The target is an isochorismatase hydrolase from Actinomycetota.

Target sequence: MPLLDRNDSLLAVIDTQPGFYRGRADVDAGAFDAFVGCVAWLAGAARALDVPIVVLEEEPERYGATADAVRANLPAGTVGLPKAQFGLMGNPELRAAVERTGRRTAVLVGMETDVCVAHSAIGLRDAGYRVAVATDALFSPPGAHEHGLSRLRDCGTELLSAKGVLYDWLRTVQASIDFVKDNPDLADPPGFSL

Starting minibinder: GEEEVEEVARRLERLQAEKAKLPKSQEADNLIWVLEIFLEVIQRPELISEEERQKLIASFRKTAAEAEEVLAELRREQQQ

Here is the predicted structure of the unmutated complex.
């Protein structure tokens, strides 16, 4: 498998909506916050590298918008595209959005690992896309998350970390030095060192 | 209905024409790109139910209002 190519990649930010878990006892708030921070960080990296970002939201009138920390790192004018389907390829607007990027590699982040992320990966692969995930930027409650990762692997999705995605895109030591220099707000990612 | 589809199509045409007369803005470009996607689907009744189409028209109108606000700010900046 070749390295991810920043010139052929898009980032899909899937249903990263805190409203899904409001009042849920089975969700560790610290783990959720770390997940959101990782999504926000990789979204910022994609913006900095001119990787197109497609943001999708499951029924935002019901569940609210994409997390504020993620939205703060998106390019100005980025719109969360609403859906009622679990997988993005089942939604005509989202299918059109992905196609209009002109990219054939989809990097997926967001939630839920075993539902909307898995369904989107399967749908994209069925349409001929290369699909990768940043596993530290995926979330489901324990058990469901591990089942989701197993299914993603079984369907031919590539499992990376957010750091791994960035370094595939950067390719060289000098590019990584320049990235940190040019993007001080992204120099201290949550939970790992660059 | 058809009248609503024609209204949102004309609204997008006006936004595209106004943007062409103003300084480059990634924010305006991104908002208009989304409107183009919404309109593509709105204009193809075989893709979605009428209930879904009405929700999409509402989403279009919300995003179009944001785009109009961005372009108005660009126009004010150009005149200063």

Every structure here is a computed model, and every binding outcome is predicted from those models rather than measured.

Problem: In the starting binder, E27 on helix 2 rests against the target's A76 and G77, and L56 on helix 3 touches target E93. What do E27K and L56N do together?

Solution: Predicted affinity decreases sharply, and the mutant cannot be placed reliably on the target. Either the charge reversal or the lost leucine could be responsible. The starting sequence remains the working design.

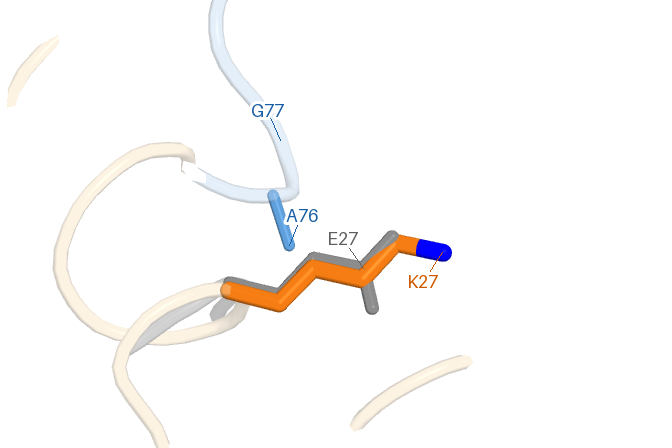
E27K near target A76 and G77, with the old side chain in gray, the new one in orange and target residues in blue. Dashes in these pictures mark polar contacts in a single prediction; the discussion ignores those that don't recur across predictions.

Problem: The binder's W33, on helix 2, lies against target A97 and R100. How does the smaller ring of W33F fare?

Solution: The modelled interaction gets weaker, so tryptophan stays. F33 keeps both partners, but elsewhere binder E27 loses target G77 and binder I48 loses target P92, which suggests a shift in how the binder sits.

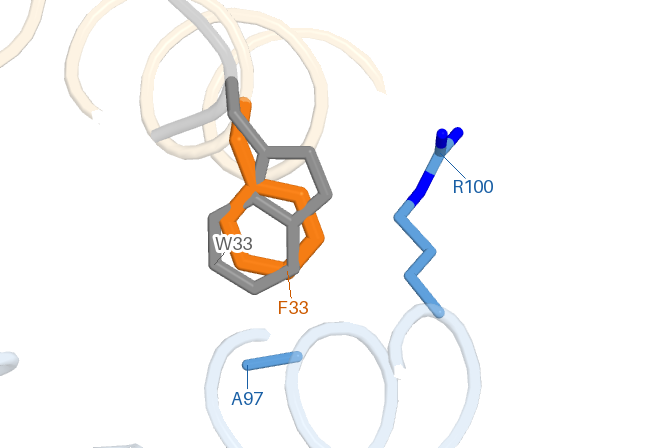
W33F beside target A97 and R100.

Problem: Binder E27 meets the target's A76–G77 loop, while I37 on helix 2 contacts target E93, A97 and R100. What happens with E27R plus I37V?

Solution: Computed binding goes down steeply, with no dependable model of the complex, and the pair is dropped. This mutant alone cannot show which substitution is to blame.

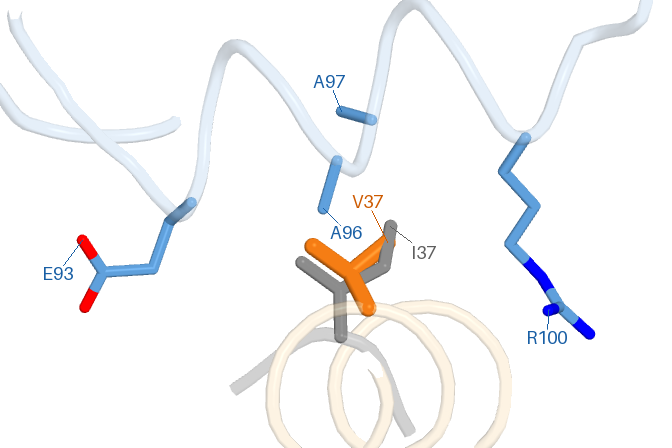
I37V among target E93, A96, A97 and R100.

Problem: Q26, on the binder's helix 2, grazes target P75 and A76, and W33 covers target A97 and R100. What comes of Q26E with W33R?

Solution: The combination is predicted to be strongly deleterious and is discarded. No convincing binding mode emerges. An arginine might be repelled by target R100, though its effect is not separated from that of Q26E.

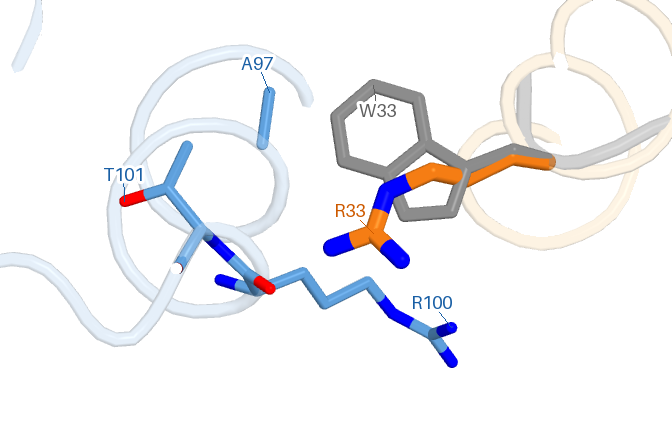
W33R laid onto the earlier design's pose, with target A97, R100 and T101.

Problem: Binder I37 sits against E93, A97 and R100 on a target helix. What does I37V do by itself?

Solution: Predicted affinity increases, and I37V enters the working design. Valine keeps those neighbours and adds target A96, while binder E40 comes close to the similarly charged target E99. Being one carbon smaller, valine may let the helices settle closer. This also points to E27R as the likely liability in the earlier pair.

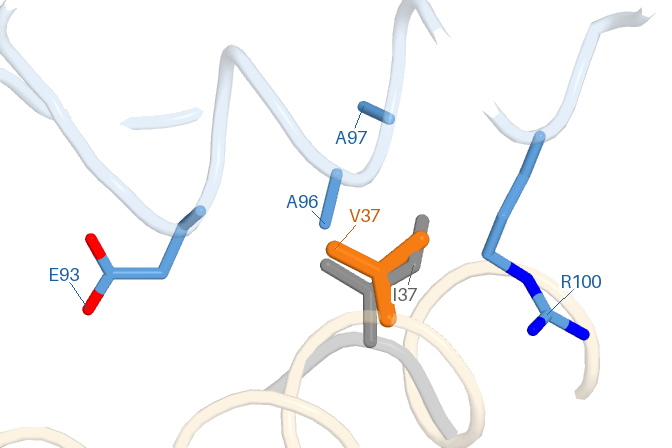
I37V facing target E93, A96, A97 and R100.

Problem: N30, on the binder's helix 2, hydrogen-bonds to the backbone of target A76 and touches target G77. How does N30H compare?

Solution: The modelled interaction gets much weaker, and N30 is retained. The mutant's placement is uncertain, but a bulkier ring probably cannot reproduce the geometry of asparagine's backbone hydrogen bond.

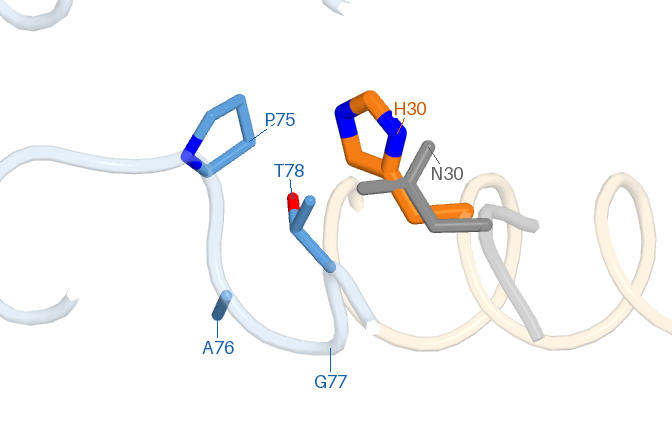
N30H by target P75, A76, G77 and T78.

Problem: Binder Q26 only brushes target P75 and A76. What is the effect of shortening it with Q26N?

Solution: Computed binding goes down, so glutamine stays. Asparagine still skims target A76 but no longer reaches P75. Length may matter, although such faint contacts explain little.

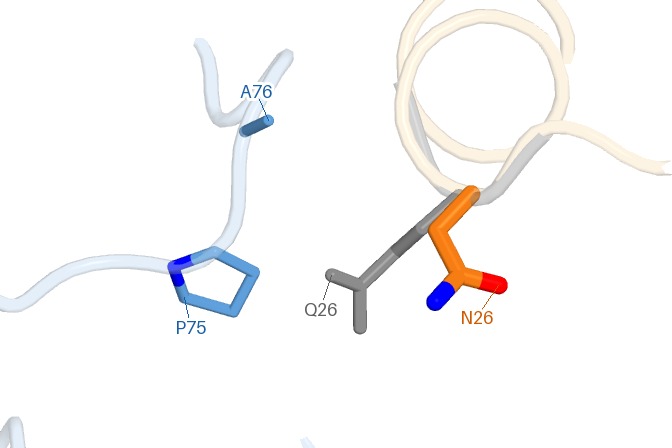
Q26N next to target P75 and A76.

Problem: E40 on the binder's helix 2 forms a salt bridge with target R100 and lies near target E99, while L47, in a binder loop, touches target P92. What about E40Y with L47I?

Solution: Predicted affinity decreases greatly, leaving no trustworthy bound arrangement, and neither substitution is kept. Losing the salt bridge may outweigh any relief from charge repulsion, but the reshaped loop residue could also contribute.

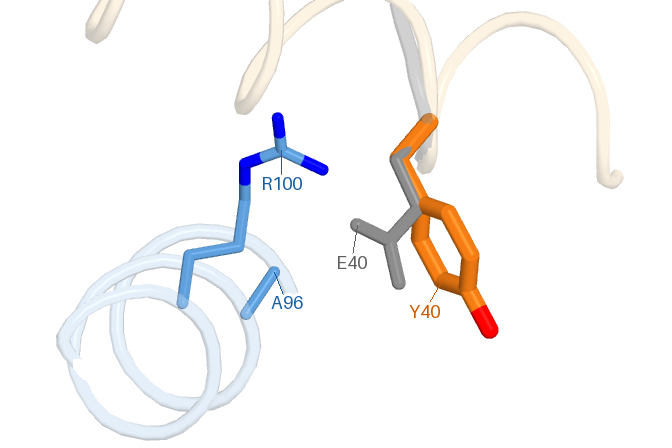
E40Y laid onto the earlier design's pose, with target A96 and R100.

Problem: V34, on the binder's helix 2, makes a hydrophobic contact with target V79. How does V34L change things?

Solution: It is predicted to be highly deleterious, and valine remains. The mutant has no well-defined position on the target. Since leucine is also hydrophobic, the likely trouble is its size or shape.

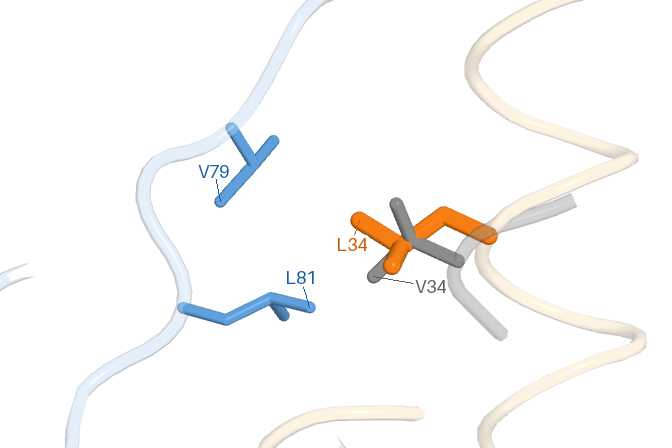
V34L with target V79 and L81.

Problem: Binder W33 leans on target A97 and R100, and binder E40 pairs with that same arginine. What follows from W33V and E40T?

Solution: The modelled interaction gets far weaker, with no reliable docking, so the working design is unchanged. Removing a broad ring and a negative charge together plausibly leaves target R100 with too little to hold it.

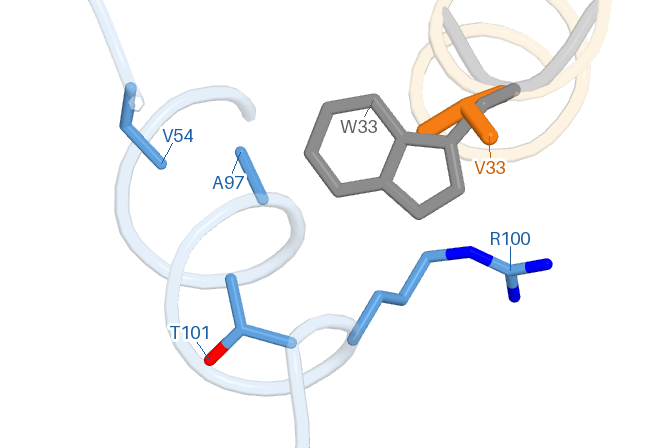
W33V laid onto the earlier design's pose, with target V54, A97, R100 and T101.

Problem: Binder Q26 lightly touches target P75 and A76, and binder L56 rests on target E93. How does a mutant with Q26L and L56H perform?

Solution: Computed binding goes down a long way, and both are rejected. L26 keeps the faint loop contacts, H56 hydrogen-bonds to target E93, and binder F38 now touches E93 too. However, binder V37 loses target A96 and binder I48 loses target P92. The new hydrogen bond may not repay the disturbed packing.

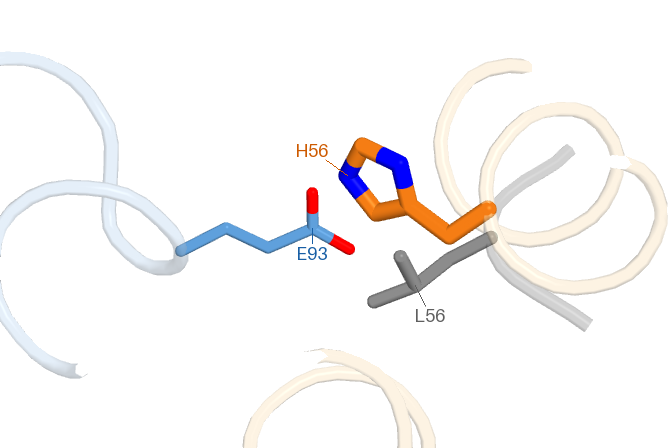
L56H beside target E93.

Problem: L31 on the binder's helix 2 lies over target G77, and binder L56 meets target E93. What if both become methionine, as L31M and L56M?

Solution: Predicted affinity decreases markedly, and the leucines stay. The complex is too uncertain to read contacts from. Flexible methionines might support the interface or the binder's own fold less well, at either position.

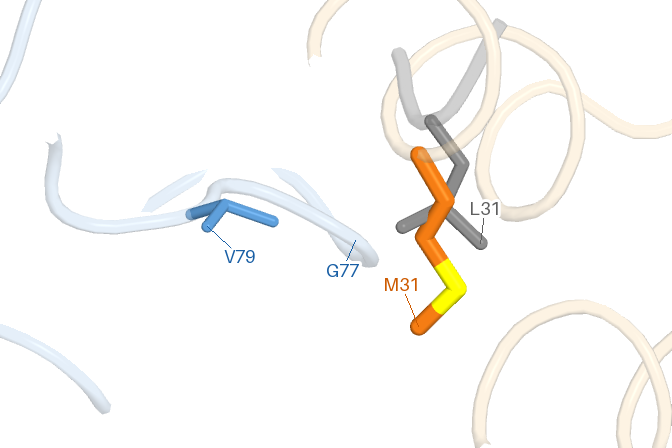
L31M near target G77 and V79.

Problem: Binder V37 nestles among target E93, A96, A97 and R100. What does the large ring of V37W do here?

Solution: The modelled interaction gets much weaker, and valine is kept. No credible bound structure results. With valine preferred over both isoleucine and tryptophan, the simplest inference is that there is little room between the helices.

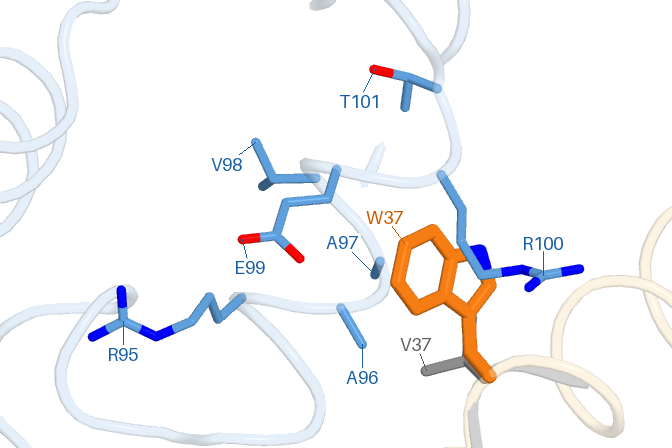
V37W laid onto the earlier design's pose, with target residues R95 through T101.

Problem: Binder W33 still contacts target A97 and R100, now with V37 one helical turn away. How does W33F fare in this setting?

Solution: It is predicted to be beneficial and joins I37V in the working design. F33 keeps both partners, and this time no contacts are lost elsewhere. The contacts do not explain the gain, but the same substitution was unfavourable beside I37, so the smaller ring may suit the fit that valine allows.

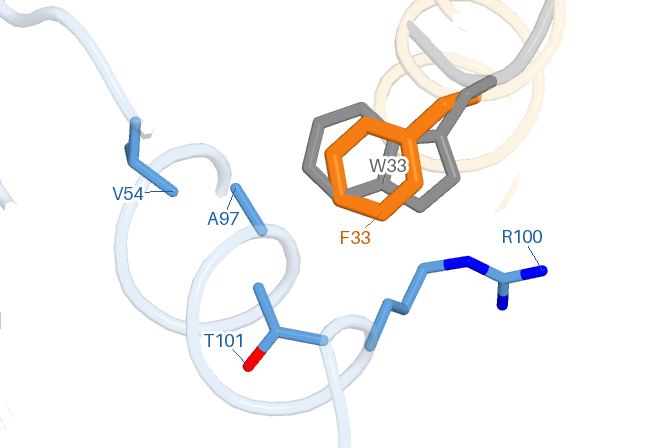
W33F with target V54, A97, R100 and T101.

Problem: Binder N30 hydrogen-bonds to the backbone of target A76 and touches target G77, while binder L56 contacts target E93. What results from N30E plus L56K?

Solution: Computed binding goes down sharply, without a clear binding mode, and the pair is set aside. Lysine could in principle pair with target E93, but glutamate cannot donate a hydrogen bond as asparagine does. That would fit the N30H result, though L56K may share the blame.

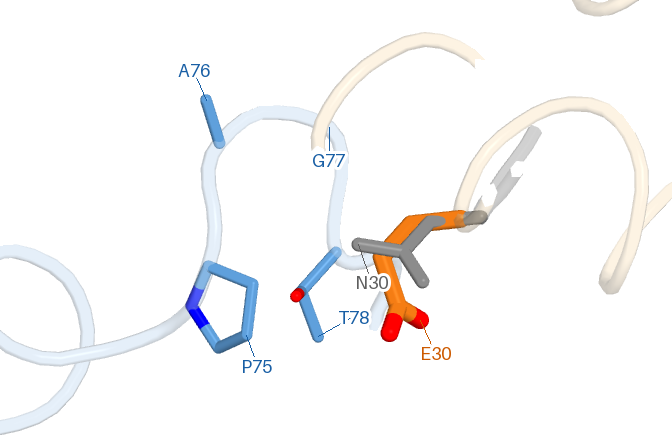
N30E by target P75, A76, G77 and T78.

Problem: F38 on the binder's helix 2 touches target L81, while S59 on helix 3 has no consistent target contact. What do F38Q and S59R bring?

Solution: Predicted affinity increases, and both are carried forward. Q38 gives up target L81 and hydrogen-bonds to target E93. R59 forms a salt bridge with that glutamate and lies against target P82. Binder E36 and V37 gain packing against target R100, while binder L56 loses E93. Giving the glutamate complementary polar partners probably helps, although neither substitution can be credited alone.

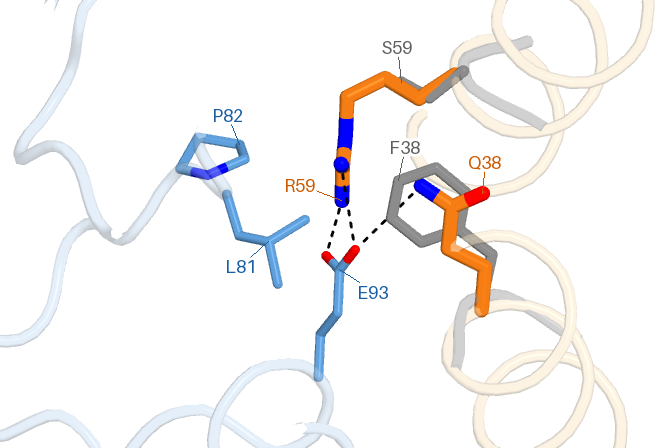
F38Q and S59R with target L81, P82 and E93.

The best design overall carries W33F, I37V, F38Q and S59R, and its predicted binding is far stronger than that of the starting design.

Final sequence: GEEEVEEVARRLERLQAEKAKLPKSQEADNLIFVLEVQLEVIQRPELISEEERQKLIARFRKTAAEAEEVLAELRREQQQ

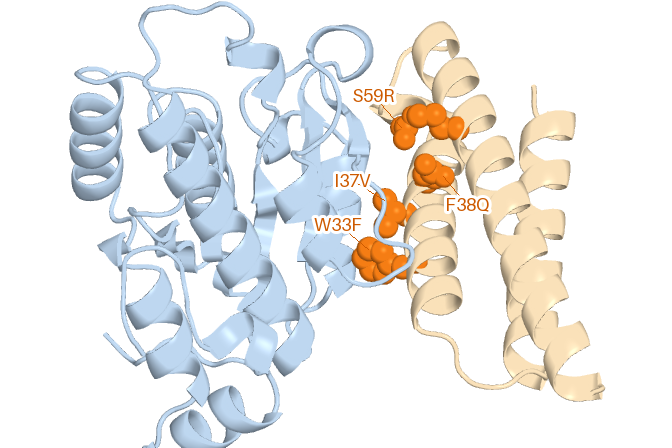
The whole final complex, with the target in pale blue, the binder in pale orange and side chains that differ from the start as orange spheres.

The predictions favor a binder whose helix 2 spans the target's P75–V79 loop and its P92–T101 helical stretch. At the loop, they favor binder N30 for its backbone hydrogen bond, a compact V34 against target V79, and glutamine over asparagine at binder position 26. Binder E27 and L31 add packing there.

Along the target helix, the preference is for a small hydrophobic valine at binder position 37 and, with that in place, phenylalanine at 33. The target's charges are best met with complementary partners: binder E36 and E40 for target R100, and binder Q38 and R59 together for target E93. Hydrophobic binder residues V41, L47 and I48 cover target P92.

The models argue against extra bulk at binder positions 34 and 37 and against replacing N30. A positive charge at 27, a non-aromatic residue at 33, and the loss of E40 or L56 also look risky, although each appears only in double mutants.